User: The target is photoactive yellow protein from Myxococcales: MRHGILEAESLTEDRLGQLSPEEFDALPFGAIKLDAEGRVLIYNAAESAFSRRKPVSVLGRRFFEEVAPCTNVASFRGRFDTLVERGHGTESFDFQFRFRWGTRNVRIRLMVLGDGSRWVFVTAVLTALIPLGEG

The starting binder is a nanobody, with each chain numbered sequentially: QLQLQESGPGLVKPSETLSLTCTVSGGSVSDGDYFWGWIRQPPGKGLEWIGHIFNLRFTNYEPSLENRVTISVDTSKNQFSLKLSSVTAADTAVYYCARVDDDFDEDHRGQGTLVTVSS

The two are predicted to dock like this:
């Protein structure tokens, strides 16, 4: 689905396997693929824009220990590890990333697929601002 | 060498739009490998991230400002800009533009420009 994936929650395993590298970088949400040791295999353009980190600086590095140590907690890594132990599944939850330049609220979707692939999807949670009066 | 220079009015009336331009020399705003951003420092407070643009297409804004802020790029003038609408006294700050190679590296910031919101 080249243009129909607007939310991480609508991304299916079959659709994920059909995405080209260009389509992956066109997604409007962050997408991170991890290997069995938790090292970053894929880090799309939306995630780079969100985190201010480029693929060249994160690929091959350990996600929980090096790239995003704030996720190395029960409320994130614990859920991830449970899915991995089960061998498959998805889970979505709210989380707060802590960056050097500030903190950001996100919606996380974890996916562990039957082929062993491991995914983290990151959607920025929009905090609605009430518009000030306009002339 | 890369240089960033902020320009724009130093005084803005409440409810109007703050508009700043960052002129880039020694580099190109169309270089998609960099994050081009705005930060500010209100009097007596620390630096606050406003937002950035990456790959000429992905914008990321501070959530509390998102409905009031726009960052855009003018590749023909090698500039990028900040518009912050409906300003109040709380928006008084020194504003800096910045280029960020990667979050693990130091920012390249301009000199900063004071914008005062006052009637």
């Amino acid at each position: 689905m080249r243009h129909g994936i607007l939310e991480a929650e609508s991304l299916t395993e079959d659709r994920l396997g059909q995405l080209s590298p260009e389509e992956f970088d066109a997604l409007p949400f962050g997408a991170i693929k991890l290997d069995a040791e938790g090292r970053v295999l894929i880090y799309n353009a939306a995630e780079s824009a969100f985190s201010r980190r480029k693929p060249v600086s994160v690929l091959g590095r350990r996600f929980f220990e090096e790239v995003a140590p704030c996720t190395n907690v029960a409320s994130f890594r614990g859920r991830f590890d449970t899915l991995v132990e089960r061998g498959h599944g998805t889970e979505s939850f709210d989380f707060q990333f802590r960056f050097r330049w500030g903190t950001r609220n996100v919606r996380i979707r974890l996916m562990v697929l039957g082929d062993g692939s491991r995914w983290v999807f990151v959607t920025a949670v929009l905090t609605a601002l009430i518009p000030l009066g306009e002339g | 060498q890369l240089q960033l220079q902020e320009s724009g009015p130093g005084l803005v009336k409440p409810s109007e739009t703050l508009s700043l331009t960052c002129t880039v020399s020694g580099g190109s705003v169309s270089d998609g490998d960099y994050f081009w951003g705005w930060i500010r420092q209100p009097p007596g407070k620390g630096l606050e991230w406003i937002g950035h643009i990456f790959n000429l297409r992905f914008t990321n804004y501070e959530p509390s400002l998102e409905n009031r802020v726009t960052i855009s790029v003018d590749t023909s003038k090698n500039q990028f800009s900040l518009k912050l609408s409906s300003v109040t006294a709380a928006d008084t700050a020194v504003y800096y533009c910045a280029r960020v190679d990667d979050d693990f590296d130091e920012d390249h910031r301009g000199q900063g420009t004071l914008v005062t919101v006052s009637s």

Model: All structures and binding outcomes here are computed predictions, with no experimental measurement behind them.

User: What happens with Phe54→Gln and Asp107→Trp in the binder?

Model: Predicted affinity is far lower. Binder Phe54 originally rests against the target's helical Ser48 and Ala49, while Asp107 only grazes target Arg52 and Arg100. The mutant has no reliable pose. Losing an aromatic face against the helix may be costly, but so may adding a bulky tryptophan.

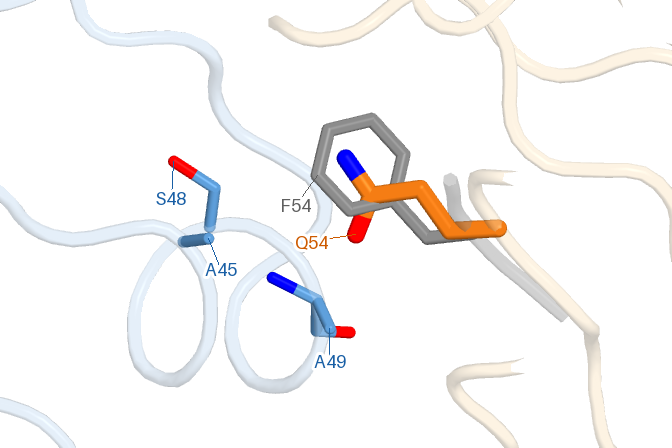
Phe54→Gln is overlaid on the earlier pose, with the old side chain gray, the new one orange, and target Ala45, Ser48 and Ala49 blue. The close-ups each come from a single predicted structure, whose polar contacts are dashed; some don't hold up in repeat predictions, and the text doesn't count them.

User: What about Phe58→Tyr?

Model: Predicted binding is about the same, so the starting design stays. In the binder's CDR2, Phe58 lies against target Ala45, Ala46 and Ala49. Tyrosine keeps Ala45 and reaches target Asp25, hydrogen bonding to its backbone. Hydrogen bonds from the CDR3 backbone to target Lys54 and Arg100 disappear, so gains and losses may cancel.

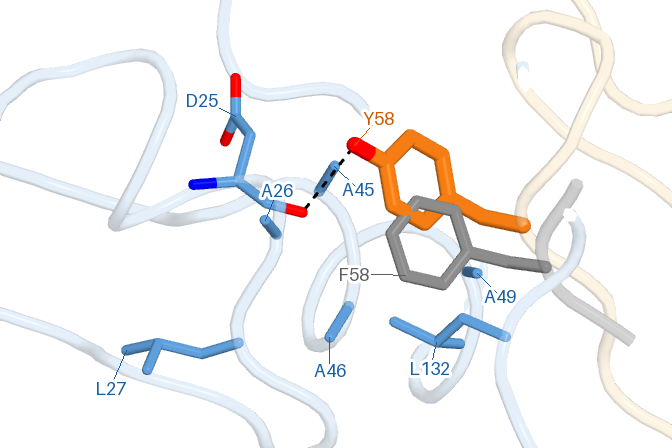
Phe58→Tyr is shown with target Asp25, Ala45, Ala46 and Ala49.

User: And Phe35→Glu with Asp102→Ser?

Model: The pair is expected to hurt badly. Binder Phe35 in CDR1 sits against target Ser48, Ala49, Arg52 and Lys54, while Asp102 in CDR3 hydrogen bonds to target Ser57 and the Lys54 backbone. The mutant cannot be placed with confidence, perhaps because both swaps disturb the hold on the same target loop.

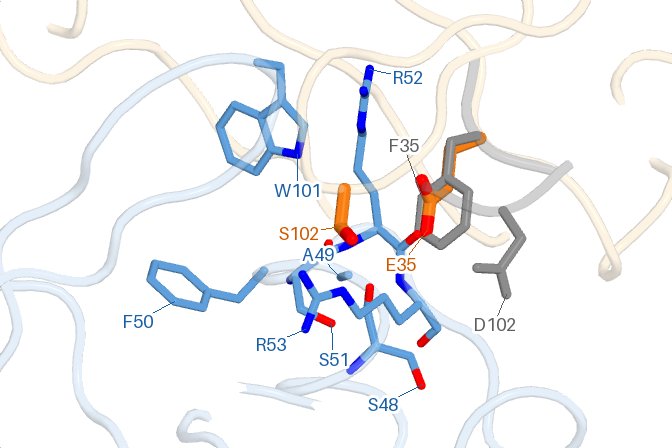
Phe35→Glu and Asp102→Ser are overlaid on the earlier pose near target Ser48, Ala49, Arg52 and Arg53.

User: How do Val100→Arg and Asp102→Tyr fare?

Model: They are predicted to weaken binding greatly. Binder Val100 originally touches target Arg52, and binder Asp102 lies against target Arg53. No dependable pose emerges. Adding a positive charge and removing a negative one beside this basic loop plausibly causes repulsion, though extra bulk could also matter.

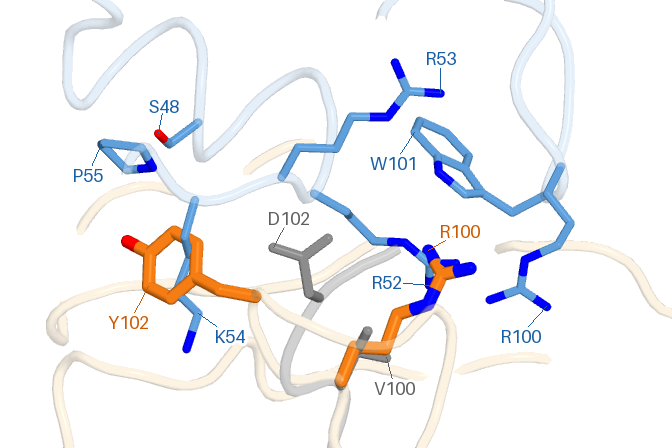
Val100→Arg and Asp102→Tyr are overlaid on the earlier pose beside target Arg52, Arg53 and Lys54.

User: What do Arg57→Leu and Asp101→Gln do?

Model: Predicted affinity is lower. Binder Arg57 only brushes target Asp25 and Ala26, whereas binder Asp101 forms a salt bridge with target Lys54. Neutral glutamine cannot replace that charge pairing, but with two swaps and an uncertain pose, the explanation is tentative.

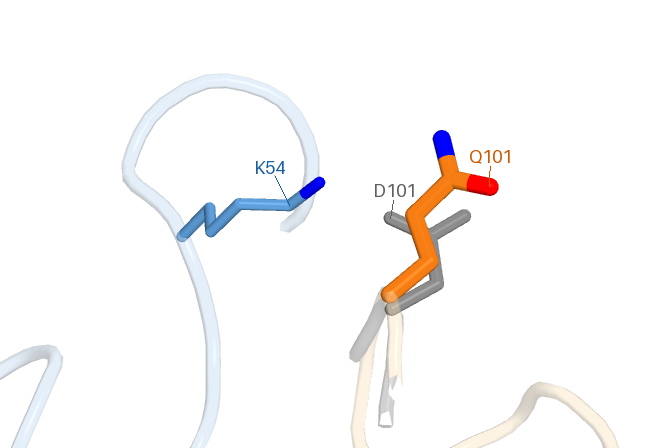
Asp101→Gln is shown with target Lys54.

User: What about Asn60→Asp with Phe104→Ser?

Model: The modelled interface improves, making this the best design so far. Binder Asn60 hydrogen bonds to the backbone of target Phe50; aspartate instead rests against Phe50 and forms a salt bridge with Arg104 on a target strand. The binder's own position 104 gives up contact with target Arg53 and Ser57, and its serine just skims target Arg100. The new charge pair is a likely contributor, although this mutant cannot separate the swaps.

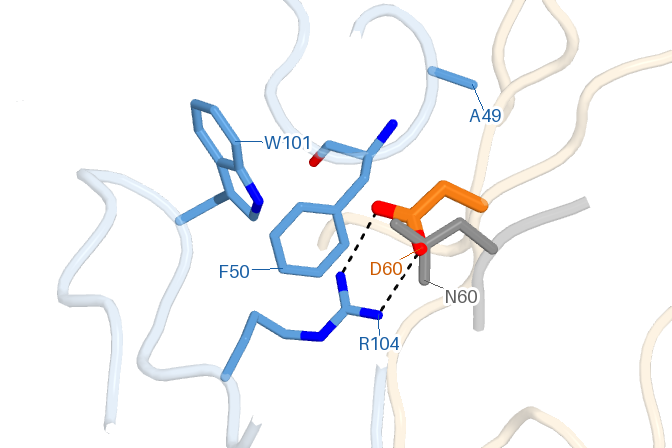
Asn60→Asp is shown with target Ala49, Phe50, Trp101 and Arg104.

User: Carrying both forward, what does Asp101→Ala do?

Model: It is predicted to weaken binding. The salt bridge to target Lys54 disappears, and alanine finds no lasting contact. Neighboring binder Asp102 also loses its interactions with that lysine, suggesting that Asp101 both supplies charge and helps position CDR3.

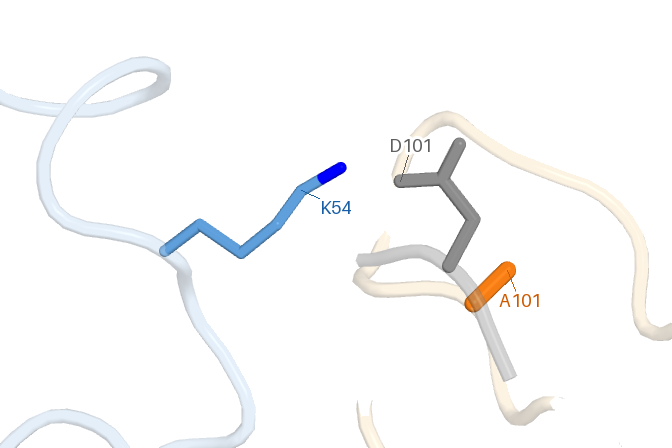
Asp101→Ala is shown beside target Lys54.

User: And Phe58→Leu with Asp60→Tyr?

Model: The modelled interface deteriorates sharply. Binder position 58 shifts from target Ala45 and Ala46 to Ala45 and Ala49. Tyr60 still touches target Phe50 and Arg104, but a hydrogen bond replaces the salt bridge. A neutral ring is probably a poorer partner for this arginine, though leucine may share the blame.

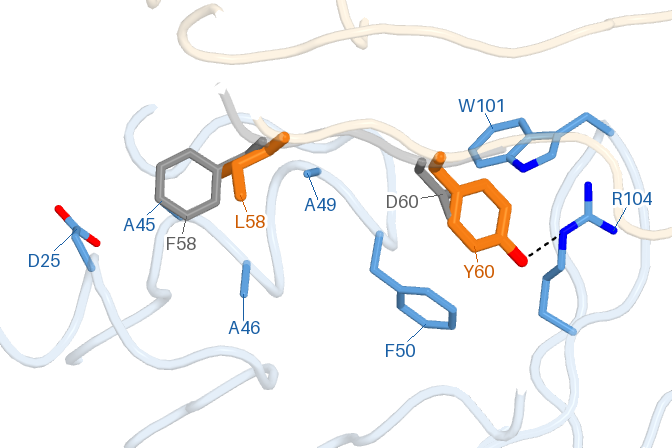
Phe58→Leu and Asp60→Tyr are shown with target Ala45, Ala49, Phe50 and Arg104.

User: How about Tyr61→Leu and Asp102→Asn?

Model: These swaps are expected to hurt greatly. Binder Tyr61 hardly reaches target Arg104, but binder Asp102 engages target Arg53, Lys54 and Ser57, including a salt bridge to the lysine. The mutant has no trustworthy pose. Asparagine keeps roughly the same shape, which points to the lost charge, although Tyr61 could matter for supporting CDR2.

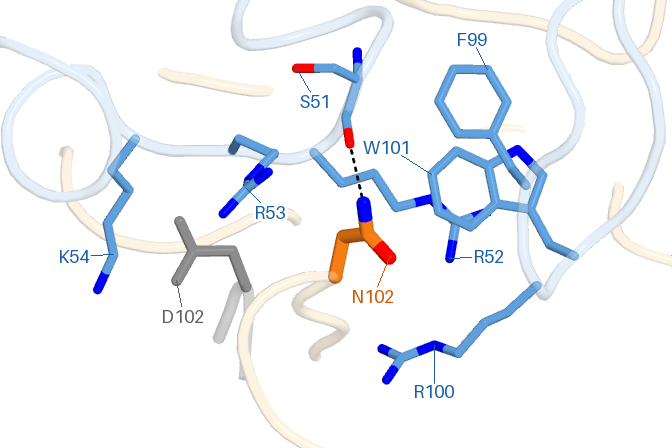
Asp102→Asn is shown with target Arg52, Arg53, Lys54 and Arg100.

User: What follows from Asn55→Ala and Phe58→Asn?

Model: Predicted affinity is higher, and both swaps enter the best design so far. Binder position 55 goes from no stable contact to a light touch on target Ala45, while Asn58 meets target Ala45 and Ala46 just as phenylalanine does. Elsewhere, binder Trp49 trades target Trp101 for Arg52, which binder Val100 releases. These contacts do not clearly explain the gain.

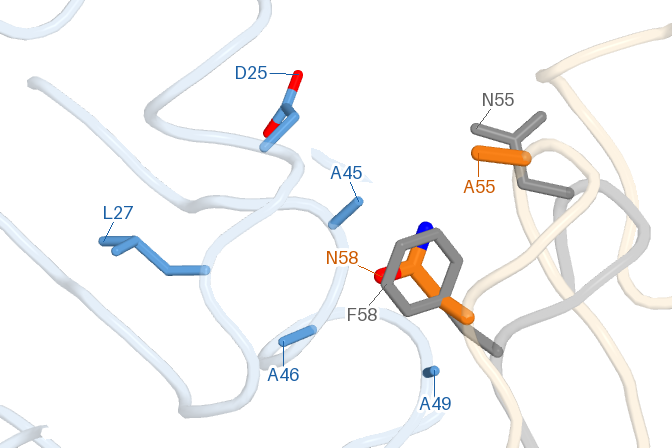
Asn55→Ala and Phe58→Asn are shown with target Asp25, Ala45, Ala46 and Ala49.

User: From there, what does Ser104→Gly do?

Model: It is predicted to strengthen binding, giving a new best design so far. The serine has no persistent contact, and glycine only grazes target Arg52 and Arg100. Next door, however, binder Asp103 gains backbone hydrogen bonds to both arginines and contact with target Arg53, while losing a salt bridge to target Lys54. Glycine's backbone freedom may let CDR3 settle more closely against these loops.

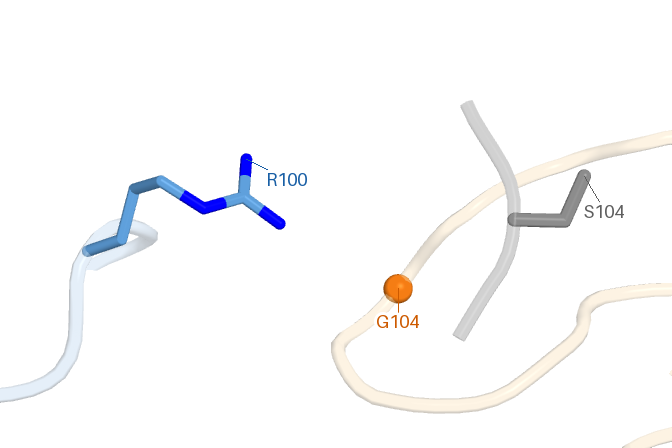
Ser104→Gly is shown near target Arg100, with the old binder overlaid on the new pose.

User: What if Asp60→Asn restores the original residue?

Model: Predicted affinity is much lower. Asparagine hydrogen bonds to target Arg104 and the backbones of Ala49 and Phe50, but the salt bridge to Arg104 is gone. Because this lone swap hardly changes size, it strongly suggests that the negative charge is worth more here than those hydrogen bonds.

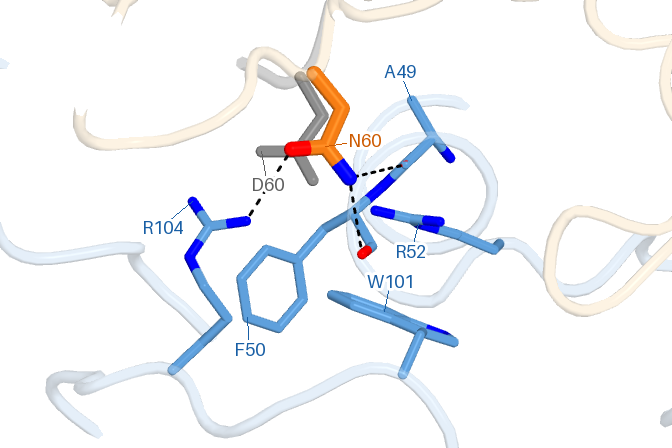
Asp60→Asn is shown with target Ala49, Phe50 and Arg104.

User: What about Phe35→Ser?

Model: This is expected to hurt severely. In the best design so far, the ring spans target Ser48, Arg52, Arg53 and Lys54, where helix meets loop. With serine, no convincing pose remains. Arginine and lysine have long hydrocarbon stems that suit an aromatic face, and serine is probably too small and polar to substitute.

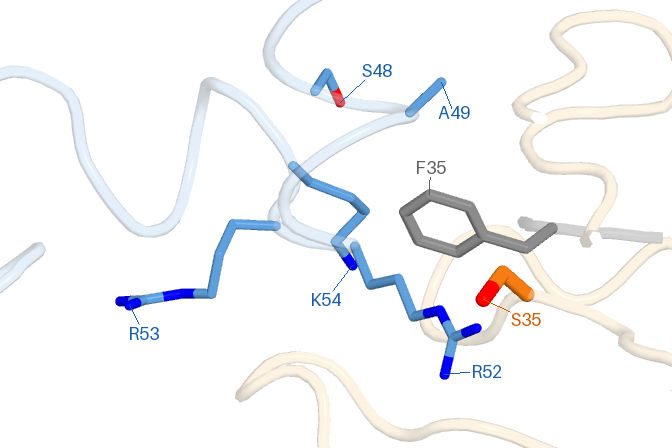
Phe35→Ser is shown with target Ser48, Arg52, Arg53 and Lys54.

User: And Asn58→Tyr together with Asp60→Asn?

Model: Together they are predicted to weaken binding greatly. Binder Asn58 touches target Ala45 and binder Asp60 pairs with target Arg104, but their replacements cannot be placed reliably. Asp60→Asn is already damaging alone, so this says little about tyrosine.

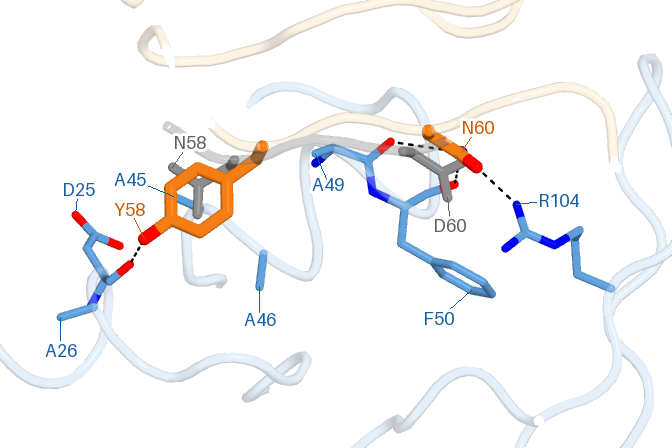
Asn58→Tyr and Asp60→Asn are shown with target Asp25, Ala45, Phe50 and Arg104.

User: What does Asn58→Tyr do alone?

Model: The modelled interface deteriorates substantially. Tyrosine keeps the contact with target Ala45 and adds a hydrogen bond to the backbone of target Asp25, while binder Asp105 gains a salt bridge to target Arg100. The added contacts leave the loss unexplained. Since tyrosine and phenylalanine perform alike in the starting design, a large ring may simply fit here less well than asparagine.

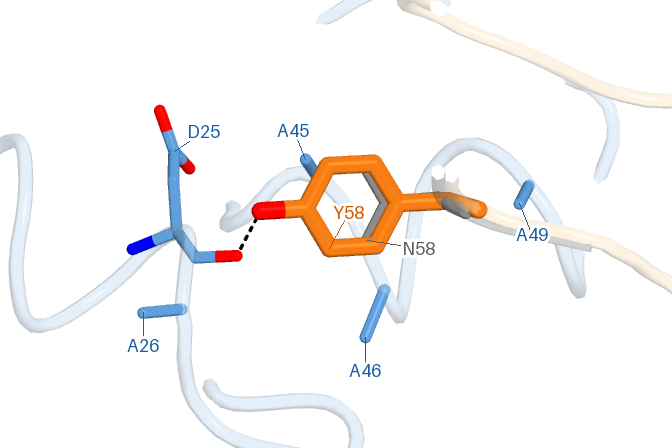
Asn58→Tyr is shown with target Asp25, Ala45 and Ala46.

User: How does Phe54→Leu fare?

Model: Predicted affinity is far lower. Binder Phe54 covers target Ala45, Ser48 and Ala49, whereas leucine reaches only Ser48 and Ala49. Binder Asp105 again pairs with target Arg100 without rescuing the mutant. A broad, flat ring probably covers these small helical residues better than a branched side chain.

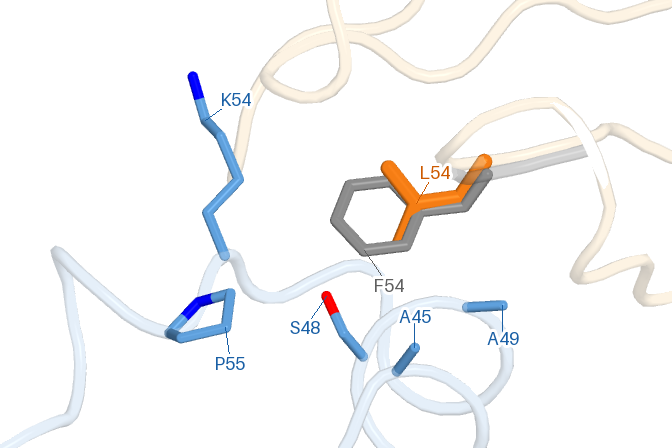
Phe54→Leu is shown with target Ala45, Ser48 and Ala49.

User: What about Phe54→Tyr with Asp60→Asn?

Model: The combination is expected to hurt a great deal. Tyr54 preserves the ring's contacts with target Ala45, Ser48 and Ala49. Asn60 again exchanges the salt bridge to target Arg104 for hydrogen bonds, and binder Asp103 loses touch with target Arg53. The missing charge could account for the result, so tyrosine's own effect remains unknown.

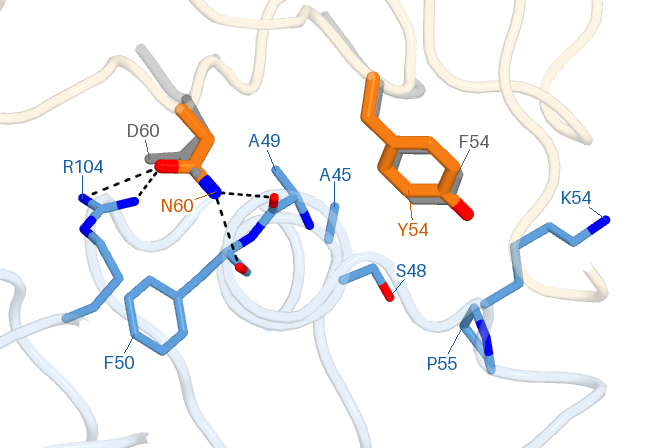
Phe54→Tyr and Asp60→Asn are shown with target Ala45, Ser48, Ala49, Phe50 and Arg104.

User: Which design is best overall?

Model: It is the one carrying Asn55→Ala, Phe58→Asn, Asn60→Asp and Phe104→Gly, the last reached by way of serine. Its predicted affinity is far higher than the starting design's, and its interface is modelled with confidence.

Its sequence is: QLQLQESGPGLVKPSETLSLTCTVSGGSVSDGDYFWGWIRQPPGKGLEWIGHIFALRNTDYEPSLENRVTISVDTSKNQFSLKLSSVTAADTAVYYCARVDDDGDEDHRGQGTLVTVSS

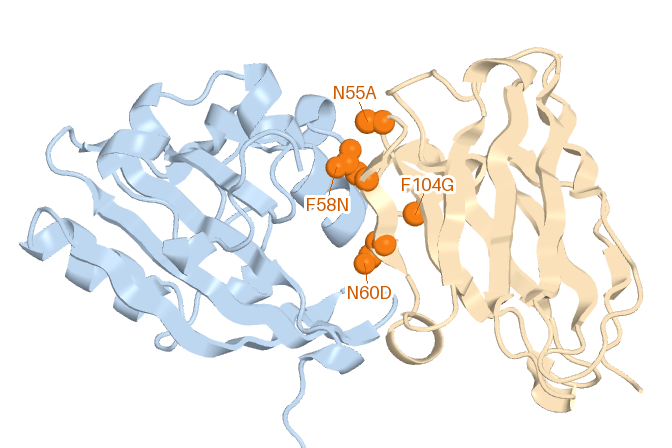
The final complex shows the target in pale blue, the binder in pale orange and the side chains that differ from the start as orange spheres.

User: What does this target want from a binder?

Model: The predictions favor acidic side chains facing the target's basic ones. Binder Asp60 pairs with target Arg104 and binder Asp101 with target Lys54, and single swaps support both. Binder Asp102 and Asp103 hold the target loop from Arg52 to Lys54, although Asp102 is changed only alongside other residues and Asp103 is never varied.

They also favor phenylalanine at binder positions 35 and 54, covering the target's helix and the start of that loop. Compact asparagine suits position 58, accompanied by alanine at 55, whose separate effect is unknown. Glycine suits binder position 104, apparently by helping its neighbor form backbone hydrogen bonds.

The predictions argue against neutralizing the aspartates at binder positions 60, 101 and probably 102, replacing either phenylalanine with a smaller side chain, or returning a large ring to position 58. Extra hydrogen bonds alone are a poor guide: at positions 58 and 60, they accompany much lower predicted affinity.